The target is a DUF3024 domain-containing protein from Actinomycetota.

Target sequence: MAVPDPHLRQIVRWCEGRIPERALHQVRVECTVRASHVTIYEVRAPWADGPRRAIAQLRHDGSLWRLYGPDRNARWQPLPDVPPHSTPGPLLDVVGGEPGFW

Starting antibody Fv, numbered sequentially along each chain: VH: QVQLVESGGGVVRPGRSLRLSCAASGFTFSDFDMNWVRQAPGKGLEWVAYIKEDGSSKYYRDSVKGRFTISRDDSKNTLYLQMNSLRTEDTAVYYCARSPPYGPYYDDSSDGKPVWGLGTTVTVSS VL: DIVMTQSPLSLSVTPGEPASISCRSSQSLSKSDLINLLDWYLQKPGHSPQLLIYLASDRASGVPDRFSGSGSGTEYTLKISRVEAEDVGVYYCMQIGKDSDTFGQGTKLEIK

This is the structural model for those sequences.
């Protein structure tokens, strides 16, 4: 039903730390929680009423987290070759692009 | 009309101090992050320092840390750079630069772009 | 500090012909698949710098569409599809880092 609080805090801290403070006038990374899904968004300036672009979604099944990406129809699909993990860290590394983006 | 005007440059010997000022007009100064950028004669651009709109965060290039202090006085619409222990490699034109606005509602002549002043010259020589 | 290396440092172009400027960083500037913290600036002779491109590929307001930016990771390119006489000046890439910002050395563009 709900995601584990320590994991949610980890995902929120990751989102808040992605963009250097001096670049926050250009872009932000935000996340939202709905049930057992955490969606990560790119928000380009201006962000007051501007569009958000969904980058990734982490889904918790009660035990494990799995990483989803949008297909060209904006539907969530599990990423191939990314196994589920008991914590969100390894999946956030994939979202970040450099470490583990293979 | 959005305008940034630098002043306080001059010729000084190494080891001395200068204080640069940047007077802002035509926009709400307290809403914007501010920067100093310099350019040595015949050389490229070099970022120097940054201050957040509320003054809570400041960042400096490594070569000026401990010697330079960026500050702002929002009641006077003025950005400052206190430059201590000046070296010959600090010789440059110093530009005041405003970051773009954080939100979509700011209406000014810059059309949402960064705004730069015309610069003030600092010469450090023996 | 992140080192930014531009190539070429000088470029001479016949009006109407394309130009291409490369920028390489010592570390990745990518924050996600689509977020690359690299700006391009033009400093025309006798003027303050002006922003051309931000986030590697987004044109700043009022910049003509003959300017385009691309790249990711450690390699970025600014292209001008048809150079005009008013494009003369020095082009800089700049990275926005956690603790500091860094410009490349500059590329001087001249008209043949």
């Amino acid at each position: 039903m709900a995601v584990p609080d320590p994991h949610l805090r980890q995902i929120v801290r990751w989102c808040e730390g992605r963009i250097p403070e001096r670049a926050l006038h250009q872009v932000r990374v935000e996340c939202t929680v709905r049930a057992s899904h955490v969606t990560i968004y790119e928000v380009r300036a201006p962000w007051a009423d501007g569009p958000r672009r969904a980058i990734a979604q982490l889904r918790h099944d009660g035990s494990l987290w799995r990483l989803y990406g949008p297909d060209r129809n904006a539907r969530w699909q599990p990423l191939p070759d990314v196994p589920p993990h008991s914590t969100p860290g390894p999946l956030l590394d994939v979202v970040g692009g450099e470490p583990g983006f293979w | 009309q959005v305008q940034l005007v630098e002043s306080g440059g001059g010729v000084v010997r190494p080891g001395r101090s200068l204080r640069l000022s940047c007077a802002a007009s035509g926009f709400t100064f307290s809403d914007f992050d501010m920067n100093w950028v310099r350019q040595a004669p015949g050389k490229g651009l070099e970022w120097v320092a940054y201050i957040k709109e509320d003054g809570s965060s400041k960042y400096y290039r490594d070569s000026v840390k401990g010697r330079f202090t960026i500050s702002r006085d929002d009641s006077k619409n003025t950005l400052y750079l206190q430059m201590n222990s000046l070296r010959t490699e600090d010789t440059a034109v110093y530009y005041c630069a405003r970051s773009p606005p954080y939100g979509p509602y700011y209406d000014d002549s810059s059309d949402g772009k960064p705004v730069w002043g015309l610069g003030t010259t600092v010469t450090v020589s023996s | 500090d992140i080192v930014m290396t531009q190539s070429p440092l000088s470029l001479s172009v016949t009006p109407g012909e394309p130009a291409s400027i490369s920028c390489r960083s010592s570390q990745s500037l990518s924050k996600s698949d689509l977020i690359n913290l690299l700006d391009w600036y033009l400093q025309k002779p006798g003027h303050s710098p002006q922003l051309l491109i931000y986030l590697a590929s987004d044109r700043a307001s009022g910049v003509p569409d003959r300017f385009s930016g691309s790249g990711s990771g450690t390699e970025y390119t600014l292209k001008i599809s048809r150079v005009e006489a008013e494009d003369v000046g020095v082009y800089y890439c700049m990275q926005i880092g956690k603790d500091s910002d860094t410009f490349g050395q500059g590329t001087k563009l001249e008209i043949k």

Every structure and outcome described here is a computational prediction, not a measurement.

What happens with light-chain G97->Y and K98->D together?

The candidate ranks lower, and the parent sequence is kept. Both original CDR-L3 residues make backbone hydrogen bonds to target R22. The mutant cannot be placed reliably, so its contacts are unknown. Replacing a flexible glycine or reversing a charge could disturb the loop that holds this arginine.

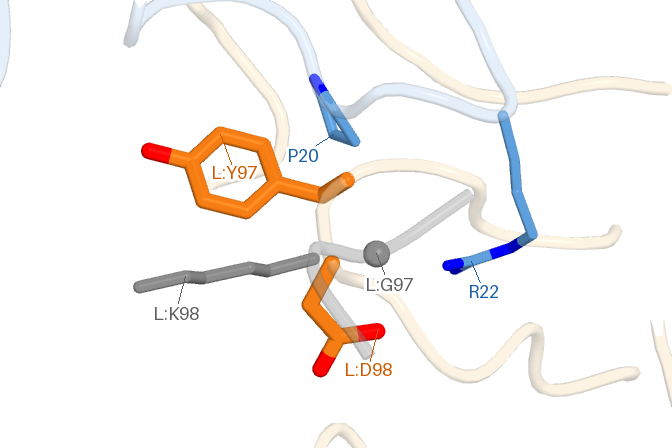
Light-chain G97->Y and K98->D are laid onto the parent pose near target P20 and R22, with old side chains gray, new ones orange and target residues blue. The close-ups each come from a single predicted structure, whose polar contacts are dashed; the text follows the consensus of the predictions, so the two can differ.

How does light-chain L34->F fare?

Predicted affinity is about the same, and the mutation is not kept. At this CDR-L1 position, phenylalanine repeats leucine's backbone hydrogen bond to target R44 and its contact with target R53. Contacts elsewhere are both gained and lost, and the ring appears to add little.

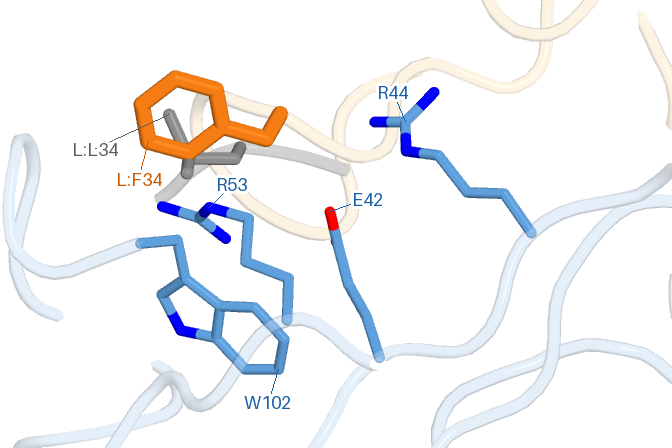
Light-chain L34->F is shown with target E42, R44, R53 and W102.

What about heavy-chain Y50->L with light-chain D58->G?

This pair is computed to be strongly unfavorable and is dropped. In the parent sequence, heavy-chain Y50 in CDR-H2 rests against target R22, and light-chain D58 in CDR-L2 forms a salt bridge with target R44. The candidate has no dependable pose. Losing the ring, the charge or both may be responsible.

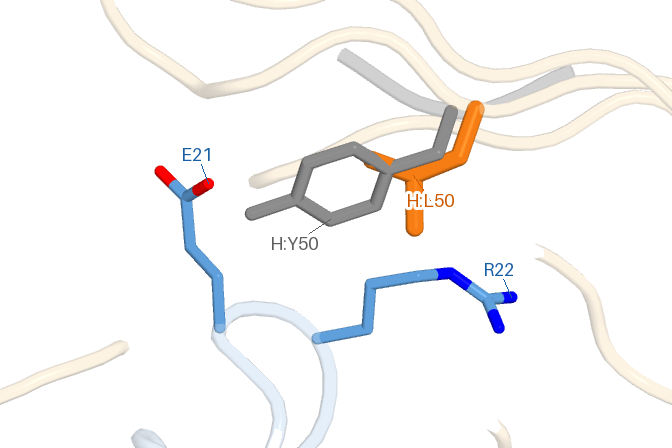
Heavy-chain Y50->L appears beside target E21 and R22.

What does light-chain K31->L do?

The modelled interaction gets stronger, and this candidate becomes the parent sequence. Both side chains touch target I19 from CDR-L1, but leucine probably suits that nonpolar neighbor better than charged lysine does. In CDR-H3, heavy-chain Y102 gains backbone hydrogen bonds to target R28 and W47, and heavy-chain P104 meets the same tryptophan. Light-chain K98 loses its backbone bond to target R22.

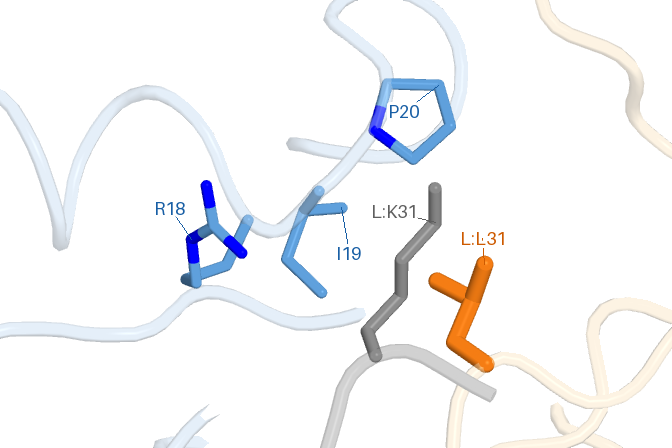
Light-chain K31->L is drawn with target R18, I19 and P20.

How do heavy-chain P104->G and light-chain I35->S compare with the parent sequence?

They are predicted to destabilize the complex, so neither is retained. The proline lies against target W47, while the CDR-L1 isoleucine fits among target I19, V27, E42 and W102. Neither smaller replacement holds a lasting contact, and heavy-chain Y102 loses its backbone bonds to the target. Lost nonpolar packing is a likely cause, though the mutations' shares cannot be separated.

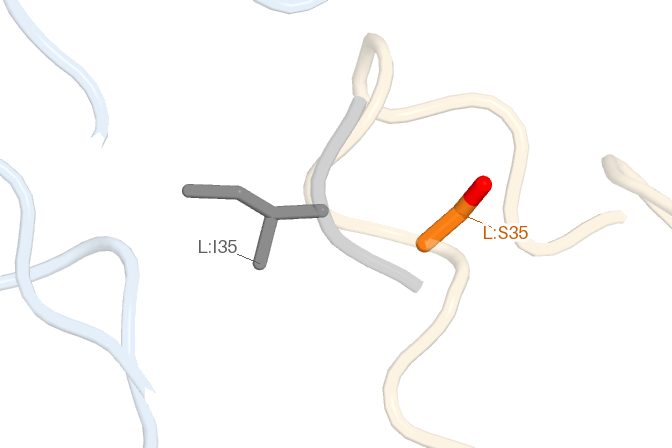
Light-chain I35->S is shown with the parent antibody laid onto the candidate's pose.

What is the effect of light-chain I96->T?

Predicted affinity is lower, and isoleucine stays. Threonine still touches target R22 and A23 from CDR-L3, but its smaller, more polar side chain may fit this helical surface less well. Heavy-chain Y102 also loses its backbone bonds to target R28 and W47, although light-chain D33 gains a hydrogen bond to the backbone of target G100.

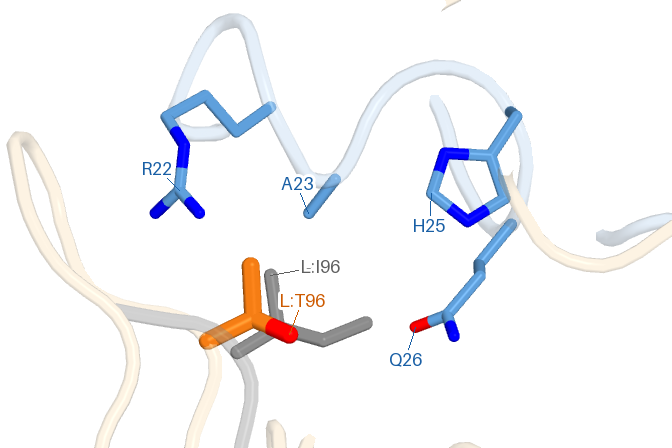
Light-chain I96->T appears with target R22, A23, H25 and Q26.

Where does a candidate with heavy-chain N35->D and P101->N rank?

It ranks lower and is set aside. Heavy-chain position 35, in CDR-H1, only grazes target R22 with either residue. In CDR-H3, P101 makes a backbone hydrogen bond to target W47, whereas asparagine has no persistent contact. Neighboring heavy-chain Y102 loses its bond to target R28 while picking up target A45 and P46. Proline's rigidity may help shape the loop, but the added charge could also matter.

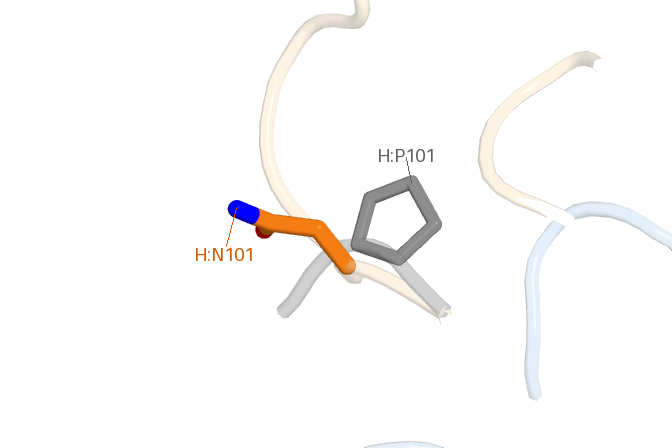
Heavy-chain P101->N is seen in close-up.

Does heavy-chain K52->Y change the prediction?

Yes, the modelled interaction gets weaker, so lysine remains. This CDR-H2 lysine both touches target E21 and forms a salt bridge with it. Tyrosine keeps the contact but cannot pair charges, which probably explains the decline. The hydrogen bonds from heavy-chain S57 to target E21 and from heavy-chain Y102 to target W47 also disappear.

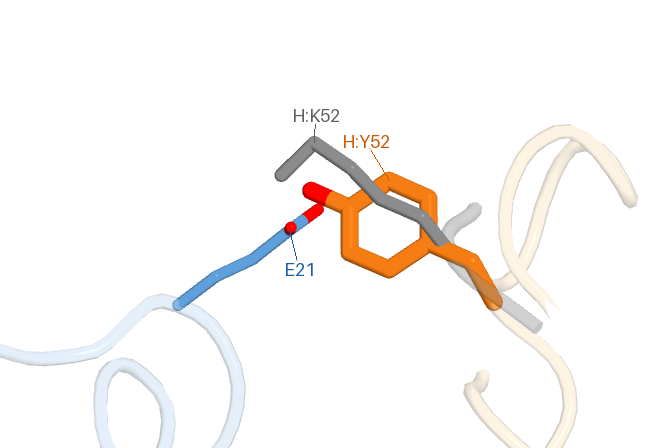
Heavy-chain K52->Y is shown beside target E21.

What comes of combining heavy-chain Y50->W with light-chain L34->N?

The combination is predicted to stabilize the complex, and both mutations enter the parent sequence. Tryptophan covers target E21 as well as R22, which tyrosine already touches, although heavy-chain Y59 loses its hydrogen bond to that glutamate. Asparagine preserves leucine's backbone bond to target R44 and contact with target R53. The broader ring is a plausible source of the gain, but neither mutation is tested alone.

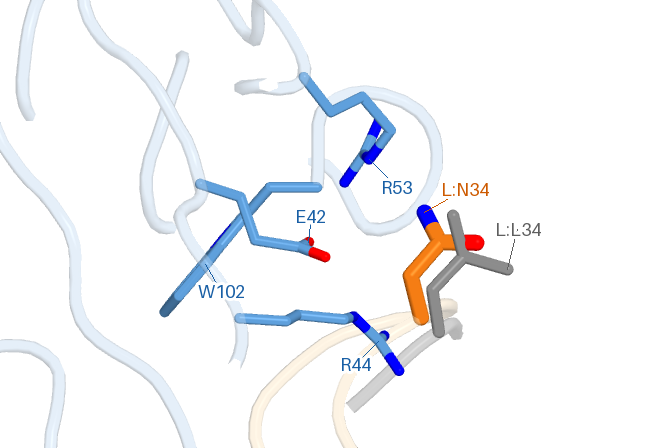
Light-chain L34->N is drawn with target E42, R44, R53 and W102.

How does the complex respond to light-chain S32->F and I96->M?

The pair is computed to be unfavorable and is not carried forward. In CDR-L1, serine touches target W102 and hydrogen-bonds to its backbone. Phenylalanine reaches target R18, G96 and W102 but has no hydroxyl for that bond. Methionine meets target Q26 in place of isoleucine's partners, target R22 and A23. Either exchange could cost more than it returns.

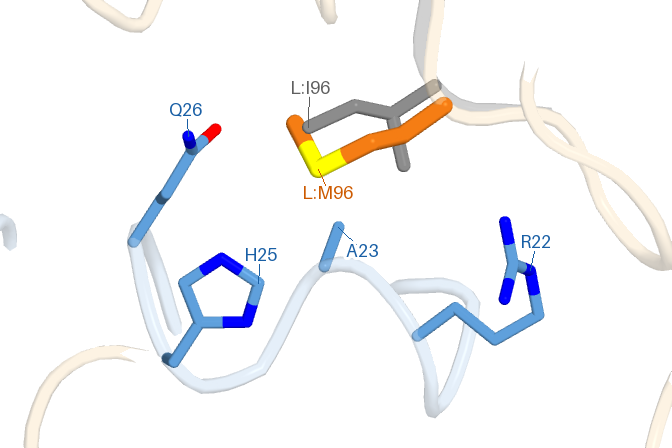
Light-chain I96->M is shown with target R22, A23, H25 and Q26.

What if light-chain L31->Y and N34->Y are made together?

Predicted affinity is lower, leaving the parent sequence unchanged. Light-chain Y31 contacts target P20 instead of I19. Light-chain Y34 retains asparagine's contacts with target R44 and R53 and also touches target W102. Hydrogen bonds are lost from light-chain S32 to target W102 and from heavy-chain Y102 to target R28 and W47, suggesting that the added bulk shifts the fit.

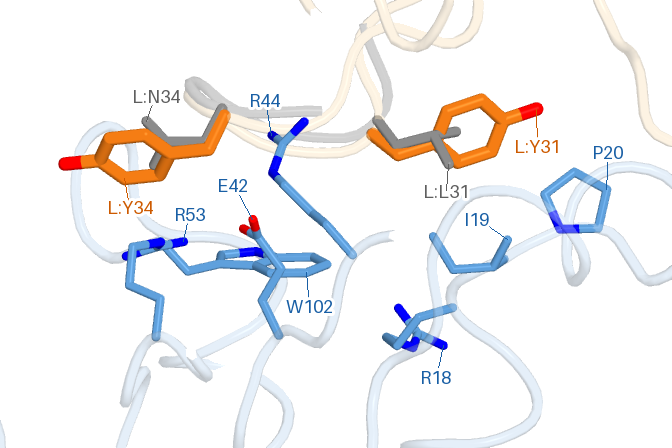
Light-chain L31->Y and N34->Y appear with target residues including I19, P20, R44, R53 and W102.

How does light-chain L31->D turn out?

The modelled interaction gets much weaker, and leucine is retained. Aspartate gives up leucine's contact with target I19 and finds no steady partner. Heavy-chain Y102 and light-chain S32 again lose their hydrogen bonds to the target. Since lysine also ranks below leucine here, the site seems to prefer a nonpolar side chain to either charge.

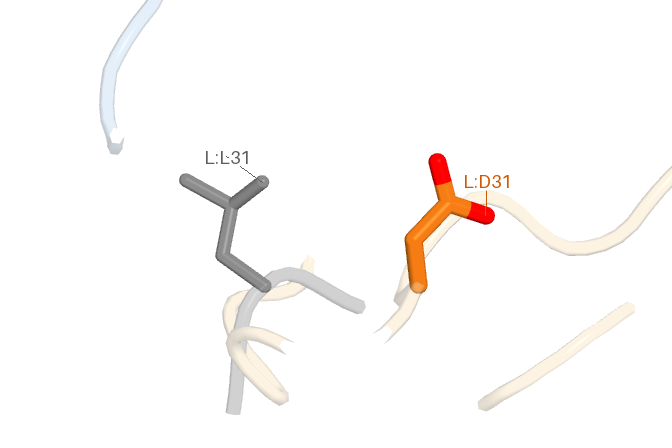
Light-chain L31->D is shown with the parent antibody superimposed on the candidate's pose.

What follows from light-chain I35->L?

The candidate ranks about level with the parent sequence, which is kept. Leucine maintains isoleucine's contacts with target V27 and W102 but not E42. Nearby, light-chain L31 and N34 lose touch with target I19 and R53, respectively, while heavy-chain Y59 regains its hydrogen bond to target E21. A similarly sized nonpolar residue appears to be tolerated.

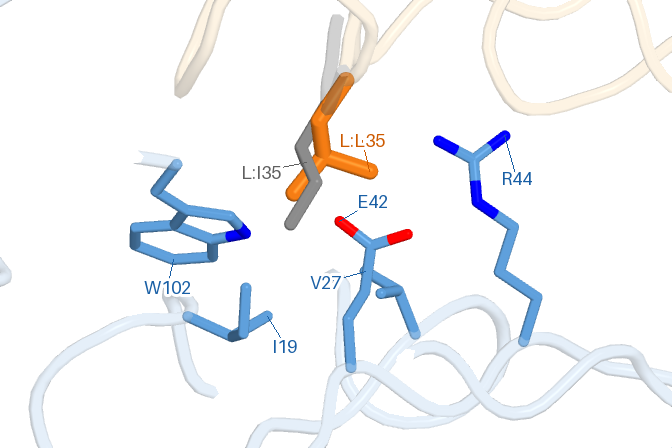
Light-chain I35->L is drawn with target I19, V27, E42, R44 and W102.

How does heavy-chain S99->D compare?

It ranks higher and joins the parent sequence. Both serine and aspartate sit against target H25 from CDR-H3, and heavy-chain Y59 recovers its hydrogen bond to target E21. A carboxylate might complement the histidine electrostatically, but no new bond between them appears, so the contacts explain the gain only in part.

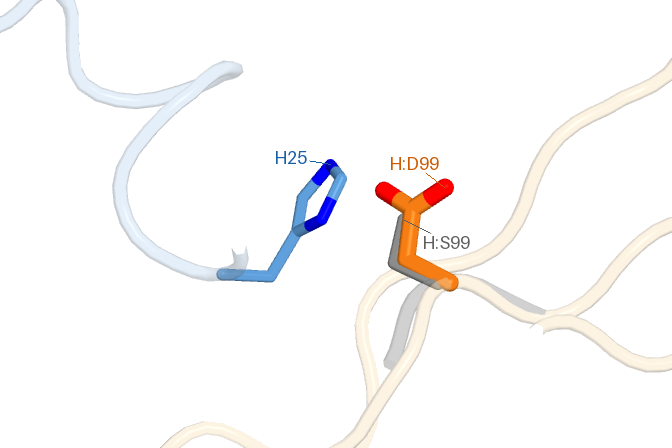
Heavy-chain S99->D appears beside target H25.

What do heavy-chain Y59->N and light-chain I96->E do together?

They are predicted to destabilize the complex greatly, and both are dropped. The CDR-H2 tyrosine hydrogen-bonds to target E21 and lies across target E21 and R22, while asparagine makes no lasting contact. Glutamate trades isoleucine's packing against target R22 and A23 for a salt bridge to that arginine and hydrogen bonds to target H25 and Q26. Light-chain S100 also loses its backbone bond to target R22. The new polar contacts may fail to repay the lost packing and the cost of burying a charge.

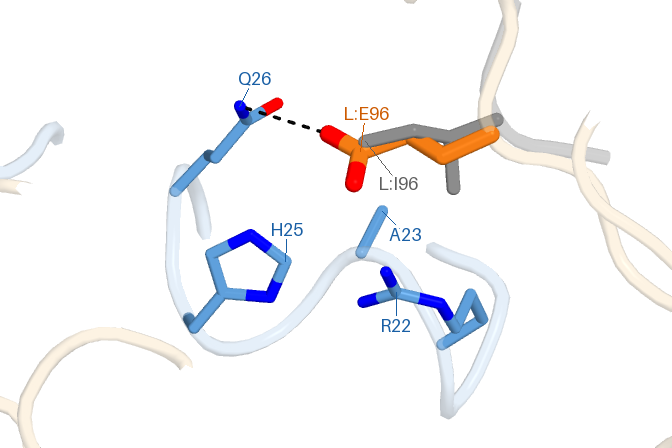
Light-chain I96->E is shown with target R22, A23, H25 and Q26.

Which candidate ranks highest overall?

It carries heavy-chain Y50->W and S99->D with light-chain K31->L and L34->N. Its predicted affinity is far higher than that of the starting antibody, and its interface is modelled with confidence.

Final sequence: VH: QVQLVESGGGVVRPGRSLRLSCAASGFTFSDFDMNWVRQAPGKGLEWVAWIKEDGSSKYYRDSVKGRFTISRDDSKNTLYLQMNSLRTEDTAVYYCARDPPYGPYYDDSSDGKPVWGLGTTVTVSS VL: DIVMTQSPLSLSVTPGEPASISCRSSQSLSLSDNINLLDWYLQKPGHSPQLLIYLASDRASGVPDRFSGSGSGTEYTLKISRVEAEDVGVYYCMQIGKDSDTFGQGTKLEIK

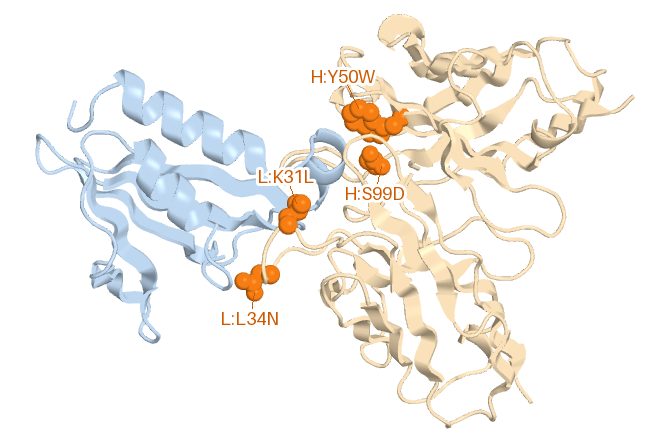
The whole final complex has the target in pale blue and the antibody in pale orange, with side chains that differ from the start as orange spheres.

What does this target want from a binder?

Around target E21 and R22, the predictions favor aromatic rings at heavy-chain positions 50 and 59, judging from paired mutations, and a positive charge at heavy-chain K52. Light-chain D101 and the CDR-L3 backbone also hold that arginine, while light-chain D58 pairs with target R44. Along target I19, A23 and V27, they favor medium-sized aliphatic light-chain residues: leucine at 31, isoleucine or leucine at 35, and isoleucine at 96. In CDR-H3, they favor heavy-chain D99 beside target H25, within a proline-rich loop whose backbone bonds to target R28 and W47.

The predictions argue against charge at light-chain position 31, polar replacements at light-chain position 96, and removing the salt bridge to target E21. Paired mutations also caution against stripping away packing side chains or adding rings at light-chain positions 31, 32 and 97.